Engineer: The target is a BTB domain-containing protein from Euteleostomi, possibly a single domain of it.

Target sequence: MTVVSMDGLIQEEPFQAVLQYLYTGSLDEGRGDLMQVATIAELLEVFDLRMMVANVLNRESFMNQEITKAFHVRRANRIKECLSKGTFADVVFCLDDGYLPAHKPLLISSCDWMAAMFRGSFMESYIKEVSVRV

Starting minibinder sequence: SYASEIKALIKIIMTVLSRPELTPNMFLFIMVLHEKIPVLMEQMEEEGEEGYEEVEELYEEAAEEIEEKMEEFVEKNKDDPEKMAEFEAVMN

The two are predicted to dock like this:
């Protein structure tokens, strides 16, 4: 497990709103001070989130629904790209005709069978290779 | 696809431009989105996606519509110093 120490007195509530955006494309307006959210968004160069905060503050938040829709189009394309390139893969499927790297968070969130399989392999966070017998 | 990302951004731009009244923040927003498109077009070409000419036409059409709406905004608000100052601050 990797631990990142954040500089600059970043607080939990606004950072959690940033993470929620990065996962869902939506701004949780009730989680933390919006100005602190915008500051973190600028620091991390999350420009769409900074614009979403600005839209809320200017009472023009109708545009944020469209940003969320475009976020999902972008994420679908970028997830497809990550699968194709194997970037930061944490599991490899050994198949009859090759090997396919993949990403556990995406598999677990999309497939109950995969979620059960990886949960059942106790303490597998340190093991990158798992064998499945059919 | 990168083409789908580009078309999603253009849809936002055209949706905002279709509103009866546009604000300086709305202009800033659509200009920022429009500036992302050339970067995506480079990635589209790097990945070998088809349809570059189509998205280039959409990009240019959006630029023309943005300019037309900006000219309308300036003409409509040229005698309002507060709005013109806000608009100029956003454009700079």
């Amino acid at each position: 497990m990797t631990v990142v120490s954040m500089d600059g007195l970043i607080q939990e509530e606004p950072f959690q709103a940033v993470l929620q955006y990065l996962y869902t494309g939506s701004l949780d307006e009730g989680r933390g001070d919006l100005m602190q959210v915008a500051t973190i968004a600028e620091l991390l160069e999350v420009f769409d989130l900074r614009m979403m905060v600005a839209n809320v503050l200017n009472r023009e938040s109708f545009m944020n629904q469209e940003i969320t829709k475009a976020f999902h189009v972008r994420r679908a394309n970028r997830i497809k790209e990550c699968l194709s390139k194997g970037t930061f893969a944490d599991v490899v499927f050994c198949l009859d005709d090759g090997y396919l790297p993949a990403h556990k968070p995406l598999l677990i969130s999309s497939c109950d069978w995969m979620a059960a399989m990886f949960r059942g392999s106790f303490m597998e966070s340190y093991i990158k290779e798992v064998s499945v017998r059919v | 696809s990168y083409a789908s990302e580009i078309k999603a951004l253009i849809k936002i731009i055209m949706t905002v431009l279709s509103r009866p009244e546009l604000t300086p923040n709305m202009f800033l927003f659509i200009m920022v989105l429009h500036e992302k498109i050339p970067v995506l077009m480079e990635q589209m070409e790097e990945e070998g996606e088809e349809g570059y000419e189509e998205v280039e036409e959409l990009y240019e059409e959006a630029a023309e519509e943005i300019e037309e709406k900006m000219e309308e905004f300036v003409e409509k608000n040229k005698d309002d110093p507060e709005k013109m100052a806000e608009f100029e601050a956003v454009m700079n």

Analyst: Every structure and outcome here is a computed view of the interface, not a laboratory measurement.

Engineer: Does Thr15→Ile in the binder improve complementarity with the target?

Analyst: No, predicted binding is about the same. Thr15, on the binder's first helix, has no consistent target contact, while isoleucine reaches target Glu66. Elsewhere, a hydrogen bond from binder Asn25 to target Asn58 is among the contacts lost, so gains and losses may cancel. The starting design remains the current lead.

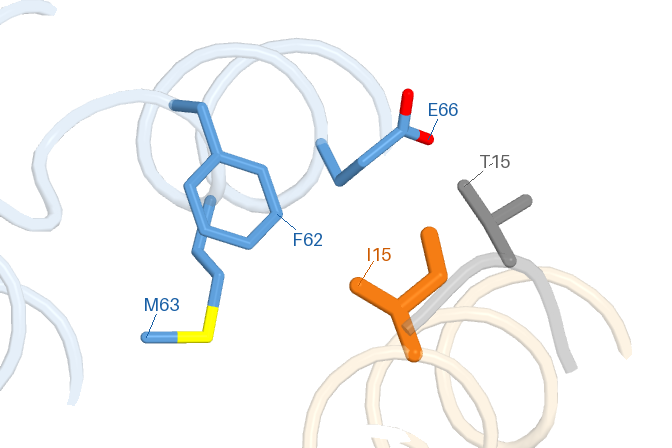
Thr15→Ile beside target Phe62, Met63 and Glu66, with the old side chain gray, the new one orange and target residues blue. Here and below, any dashes link polar atoms that lie close in one sampled model; the discussion ignores those that don't recur across predictions.

Engineer: Does Ser1→His make the association less stable?

Analyst: Yes, it is predicted to be less stable. Ser1, at the binder's tip, hydrogen-bonds through the backbone to target Asn77. With histidine there is no reliable placement of the binder. A backbone bond could in principle survive the substitution, so the ring's bulk may be the difficulty. Serine stays.

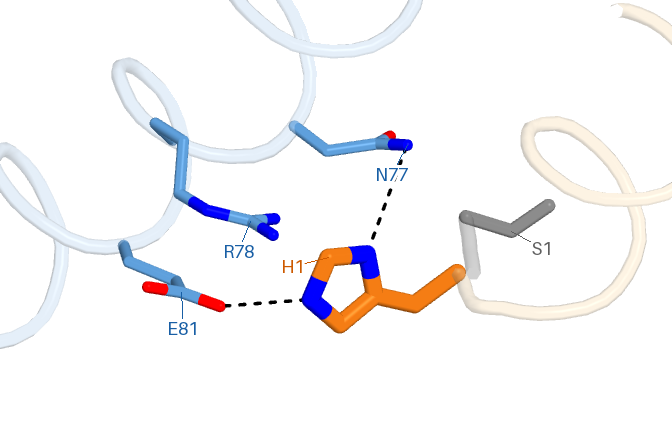
Ser1→His with target Asn77, Arg78 and Glu81.

Engineer: What consequence does Met26→Tyr have for binding?

Analyst: Predicted binding becomes much weaker. Met26, on the binder's second helix, lies against target Glu60, Phe62 and Met63, and the tyrosine variant has no dependable bound arrangement. A flexible methionine can probably mold to this patch in a way a rigid ring cannot.

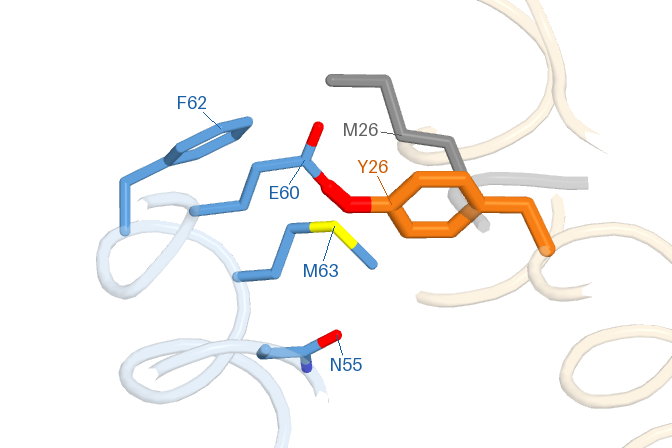
Met26→Tyr near target Asn55, Glu60, Phe62 and Met63.

Engineer: Does Glu5→Asp give a better fit?

Analyst: No, modelled binding worsens sharply, and the binder's position becomes uncertain. From the first helix, Glu5 touches target Val73, Arg74 and Asn77, hydrogen-bonds to Asn77 and forms a salt bridge with Arg78. Aspartate keeps the charge but is one carbon shorter, which suggests that reach matters.

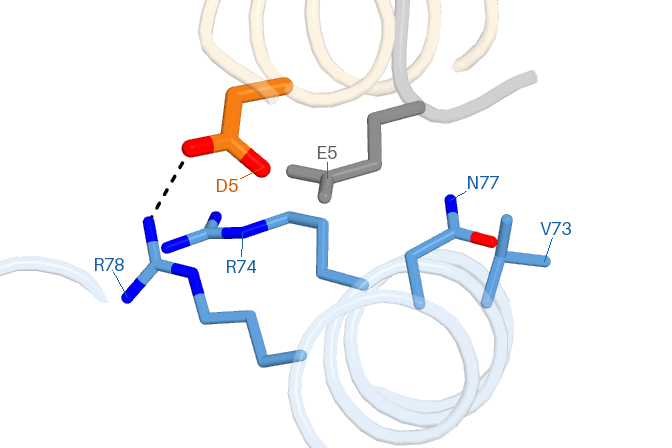
Glu5→Asp with target Val73, Arg74, Asn77 and Arg78.

Engineer: Does Tyr2→Pro destabilize the complex?

Analyst: Yes, severely, according to the prediction. Tyr2 begins the first helix, resting against target Arg78 and Glu81 and hydrogen-bonding to Glu81. Proline has neither the broad ring nor the hydroxyl, which may be why no convincing complex emerges.

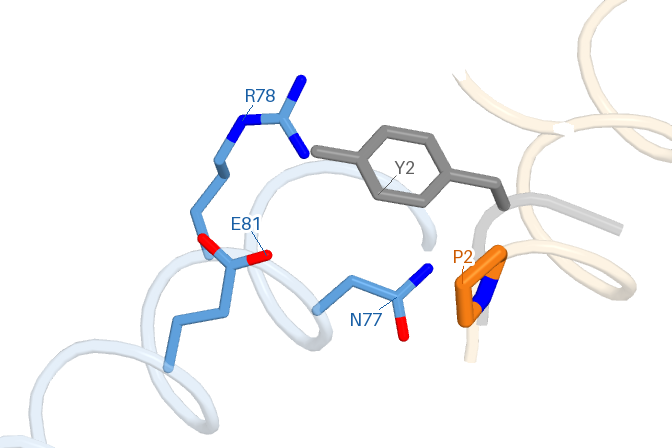
Tyr2→Pro beside target Asn77, Arg78 and Glu81.

Engineer: What does Ile12→Tyr do to binding?

Analyst: It is expected to weaken it greatly. Ile12 sits midway along the first helix against target Glu66, and with tyrosine the binder cannot be placed with confidence. The space between the helices may suit a compact aliphatic group better than a ring.

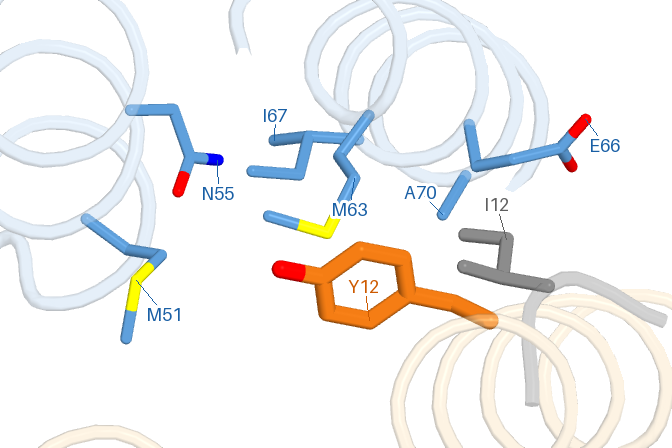
Ile12→Tyr among target Met63, Glu66, Ile67 and Ala70.

Engineer: Does Phe29→Gln improve complementarity?

Analyst: Yes, predicted binding improves. On the second helix, Phe29 contacts target Met51, Met63 and Ile67. Glutamine keeps both methionines and adds a hydrogen bond to target Asn55, so its amide seems to serve the polar edge of a greasy patch. Binder Ile12 now reaches target Ile67, and binder Val16 reaches target Phe62, although binder Glu47 loses a salt bridge to target Lys85. This variant becomes the current lead.

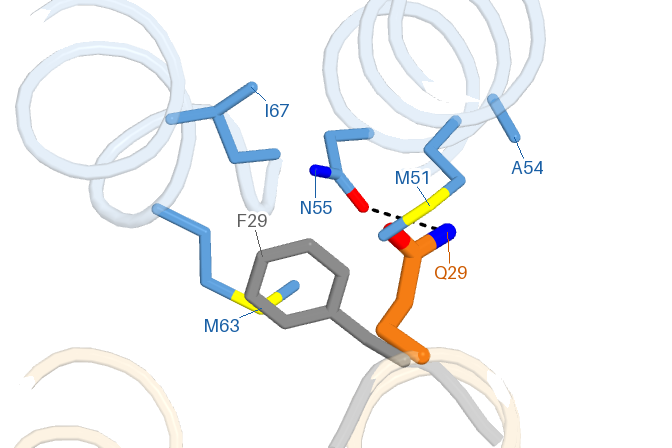
Phe29→Gln with target Met51, Asn55, Met63 and Ile67.

Engineer: Is the association less stable with Ile12→His?

Analyst: Yes, computed stability falls. Histidine touches target Glu66 and Ile67 just as isoleucine does, but binder Val16 loses target Phe62. As with tyrosine, a ring with a polar group probably fits less well than a branched hydrocarbon. The current lead keeps Ile12.

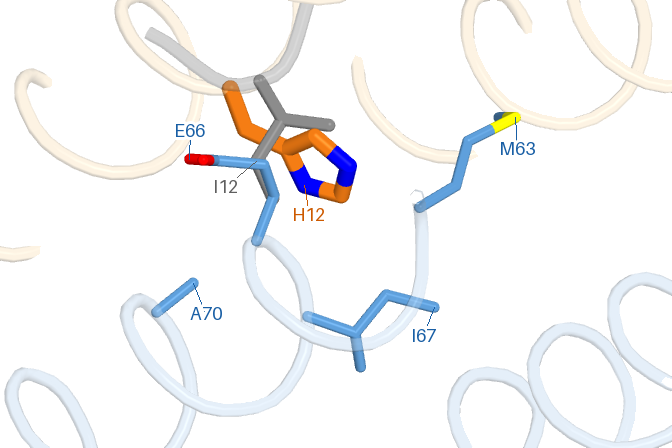
Ile12→His near target Met63, Glu66, Ile67 and Ala70.

Engineer: How does Glu5→Pro affect binding?

Analyst: Binding is predicted to be far weaker, with no trustworthy docking. Proline cannot reproduce glutamate's hydrogen bond to target Asn77 or its salt bridge to Arg78, and it may also distort the binder's helix.

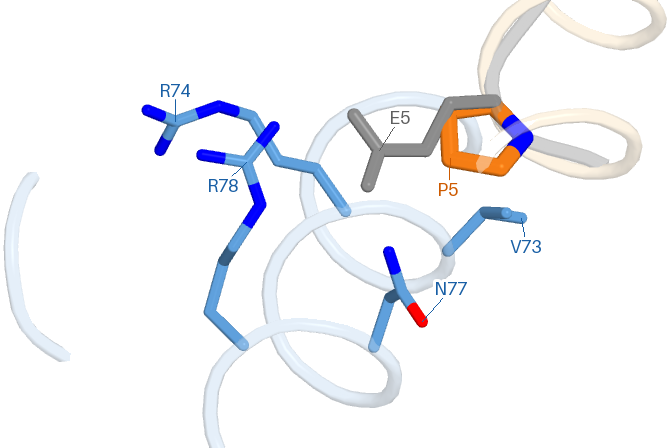
Glu5→Pro laid onto the earlier design's pose, with target Val73, Arg74, Asn77 and Arg78.

Engineer: Does Thr15→Ile improve the fit now that the binder carries Gln29?

Analyst: Yes, modelled binding improves. Isoleucine again meets target Glu66, where threonine has no lasting contact. This time binder Gln29 also settles against target Asn55, and binder Val32 against target Met51. The same substitution was neutral alongside Phe29, so its value appears to depend on the rest of the interface. The current lead is now Phe29→Gln + Thr15→Ile.

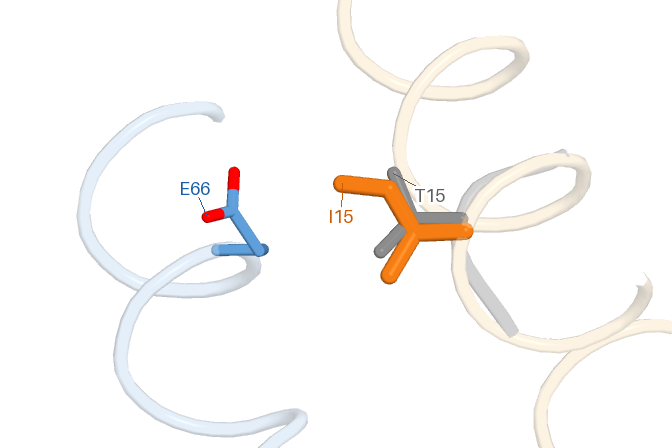
Thr15→Ile beside target Glu66.

Engineer: Does Gln29→Tyr make the complex less stable?

Analyst: Yes, much less stable in the prediction. Gln29 hydrogen-bonds to target Asn55 and the backbone of Met51, and touches Met63. Tyrosine instead contacts target Phe47, Asp48 and Met51, bonding to Asp48, and the whole binder shifts. Binder Tyr2 loses target Arg78, and binder Val16 loses target Phe62. New contacts form, but apparently do not make up for the arrangement that glutamine supports.

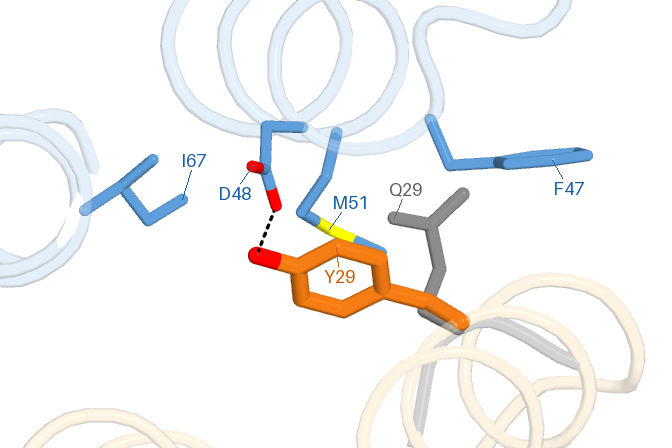
Gln29→Tyr with the old binder laid onto the new pose, showing target Phe47, Asp48, Met51 and Ile67.

Engineer: What follows from Glu5→Val?

Analyst: Much weaker predicted binding, and no well-defined complex. Valine is hydrophobic, like the nearby target Val73, but cannot bond to Asn77 or pair with Arg78. Together with aspartate and proline, it suggests that this position needs both length and an acidic tip.

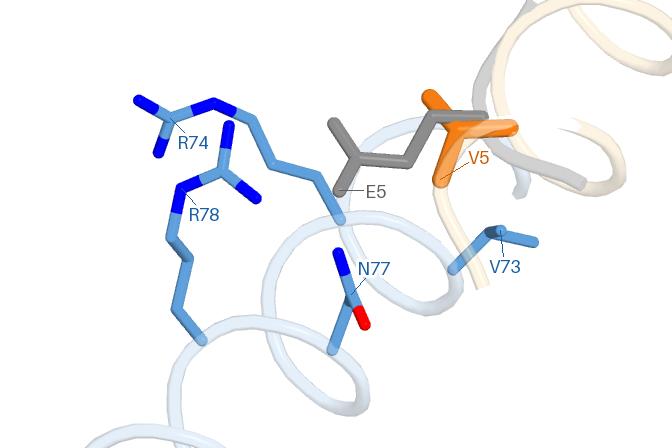
Glu5→Val laid onto the earlier design's pose, with target Val73, Arg74, Asn77 and Arg78.

Engineer: Does Val16→Met match the target surface better?

Analyst: No, computed binding worsens. Val16, late in the first helix, contacts target Phe62 and Met63, whereas methionine keeps only Met63. Binder Met26 also loses Phe62, and binder Gln29 sits less closely against target Asn55 and Met63. The longer chain seems to disturb its neighbors, so valine is retained.

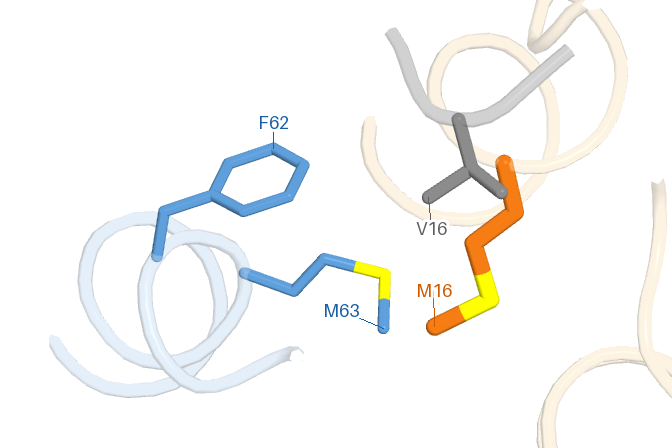
Val16→Met beside target Phe62 and Met63.

Engineer: Does Arg19→Met loosen the association?

Analyst: Yes, it is predicted to loosen considerably. Arg19, in the loop between the binder's first two helices, lies against target Phe62, and the methionine variant has no reliable binding position. Arginine's flat, charged tip can interact favorably with aromatic rings, which may be what is missed.

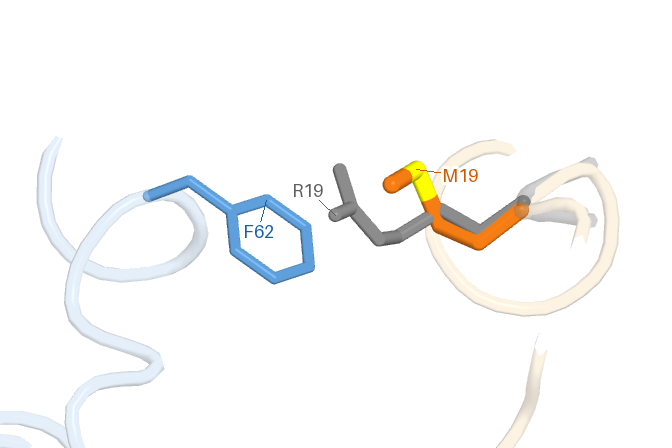
Arg19→Met beside target Phe62.

Engineer: What is the effect of Leu9→Val on binding?

Analyst: Predicted binding becomes weaker. Leu9, on the first helix, only grazes target Ala70, and the shorter valine makes no consistent contact. Binder Gln29 also loses its bond to the backbone of target Met51. Leucine may help hold the binder's helices in position, though these contacts cannot establish that.

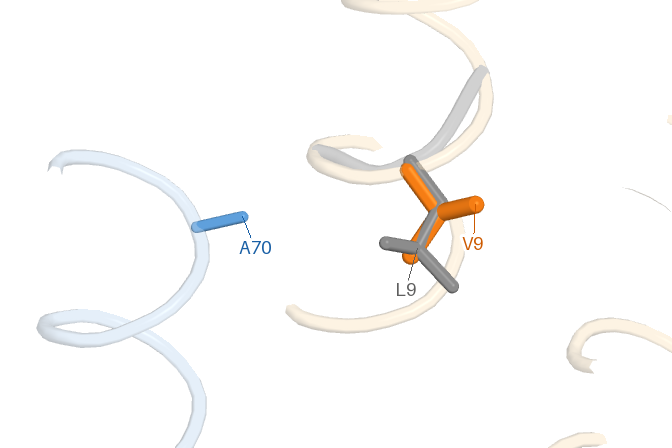
Leu9→Val near target Ala70.

Engineer: Does Met14→Arg improve complementarity?

Analyst: Yes, binding is expected to improve, although neither side chain at this first-helix position steadily touches the target. Binder Tyr2 trades its packing on target Arg78 for Glu81, and binder Glu5 sits closer against target Asn77. These small, distant changes do not clearly explain the gain. Arg14 joins Ile15 and Gln29 in the current lead.

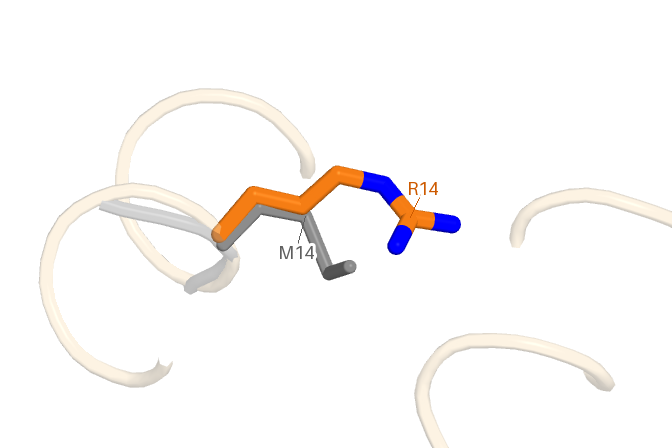
Met14→Arg, with no target residue near enough to be drawn.

Engineer: Does Lys11→Ile reduce the stability of the complex?

Analyst: Yes, modelled stability drops steeply, and the binder has no settled placement. Lys11, on the first helix, forms a salt bridge with target Glu66 while lying near the like-charged Lys69. Isoleucine removes both the attraction and the repulsion, and the result suggests the attraction matters more.

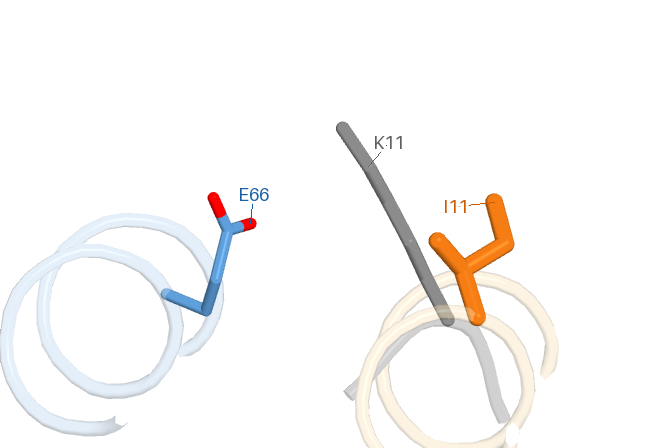
Lys11→Ile laid onto the earlier design's pose, beside target Glu66.

Engineer: What consequence does Ala8→Leu have?

Analyst: Binding becomes far weaker in the prediction. Ala8, on the first helix, fits against target Ala70 and Val73. Leucine keeps both and adds Lys69, but binder Gln29 loses its bond to the target Met51 backbone, and binder Tyr2 shifts its packing from target Glu81 to Arg78. The extra bulk probably wedges apart helices that need to lie close.

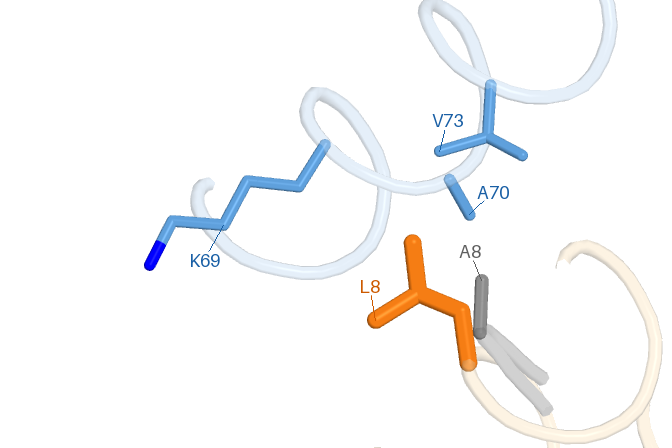
Ala8→Leu with target Lys69, Ala70 and Val73.

Engineer: Does Arg19→Met improve the fit with Arg14 present?

Analyst: No, predicted binding is again much worse. This time the binder can be placed, and methionine touches target Phe62 as arginine does. The contacts therefore do not explain the loss, though both results are consistent with a role for arginine's charged tip. Arg19 stays.

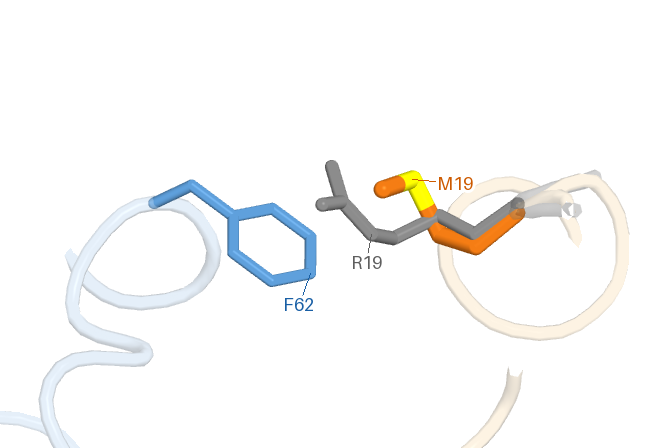
Arg19→Met next to target Phe62.

Engineer: Which design is best overall?

Analyst: The one carrying Phe29→Gln + Thr15→Ile + Met14→Arg. It is predicted to bind far better than the starting design, and its interface is modelled with confidence.

Final sequence: SYASEIKALIKIIRIVLSRPELTPNMFLQIMVLHEKIPVLMEQMEEEGEEGYEEVEELYEEAAEEIEEKMEEFVEKNKDDPEKMAEFEAVMN

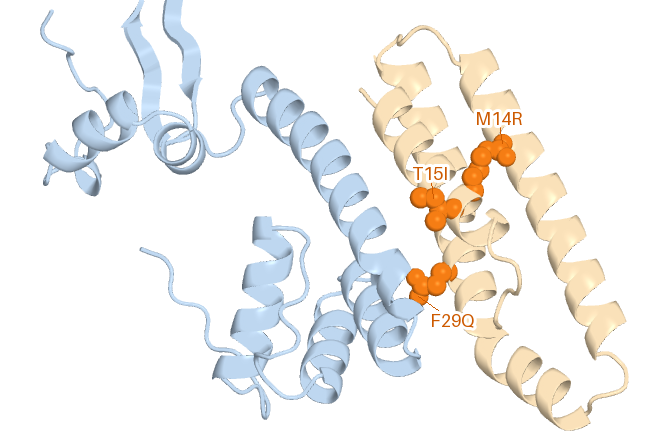
The final complex, with the target pale blue, the binder pale orange and the side chains that differ from the start as orange spheres.

Engineer: What does this target want from a binder?

Analyst: The predictions favor two helices that fit closely against the target's helical surface, with polar groups of the right reach. At one end, they favor a small binder Ser1, Tyr2 bonding to target Glu81, and a full-length Glu5 for target Asn77 and Arg78. In the middle, binder position 8 does best kept small against target Ala70 and Val73, with leucine retained at 9. Around target Glu66, the preference is for a positive Lys11 and aliphatic Ile12 and Ile15, the last helping only once Gln29 is present.

Target Phe62 and its neighbors are best met by the binder's compact Val16, charged Arg19 and flexible Met26. At binder position 29, glutamine is favored, bonding to target Asn55 and the Met51 backbone. Arg14 helps for unclear reasons. The binder's Thr23, Asn25 and Lys36 also make polar contacts, but their importance is untested.

The predictions argue against rings at binder positions 1, 12, 26 and 29, extra bulk at 8 or 16, proline at 2 or 5, shortening Glu5 or Leu9, and replacing the charges at 5, 11 or 19 with hydrophobic side chains.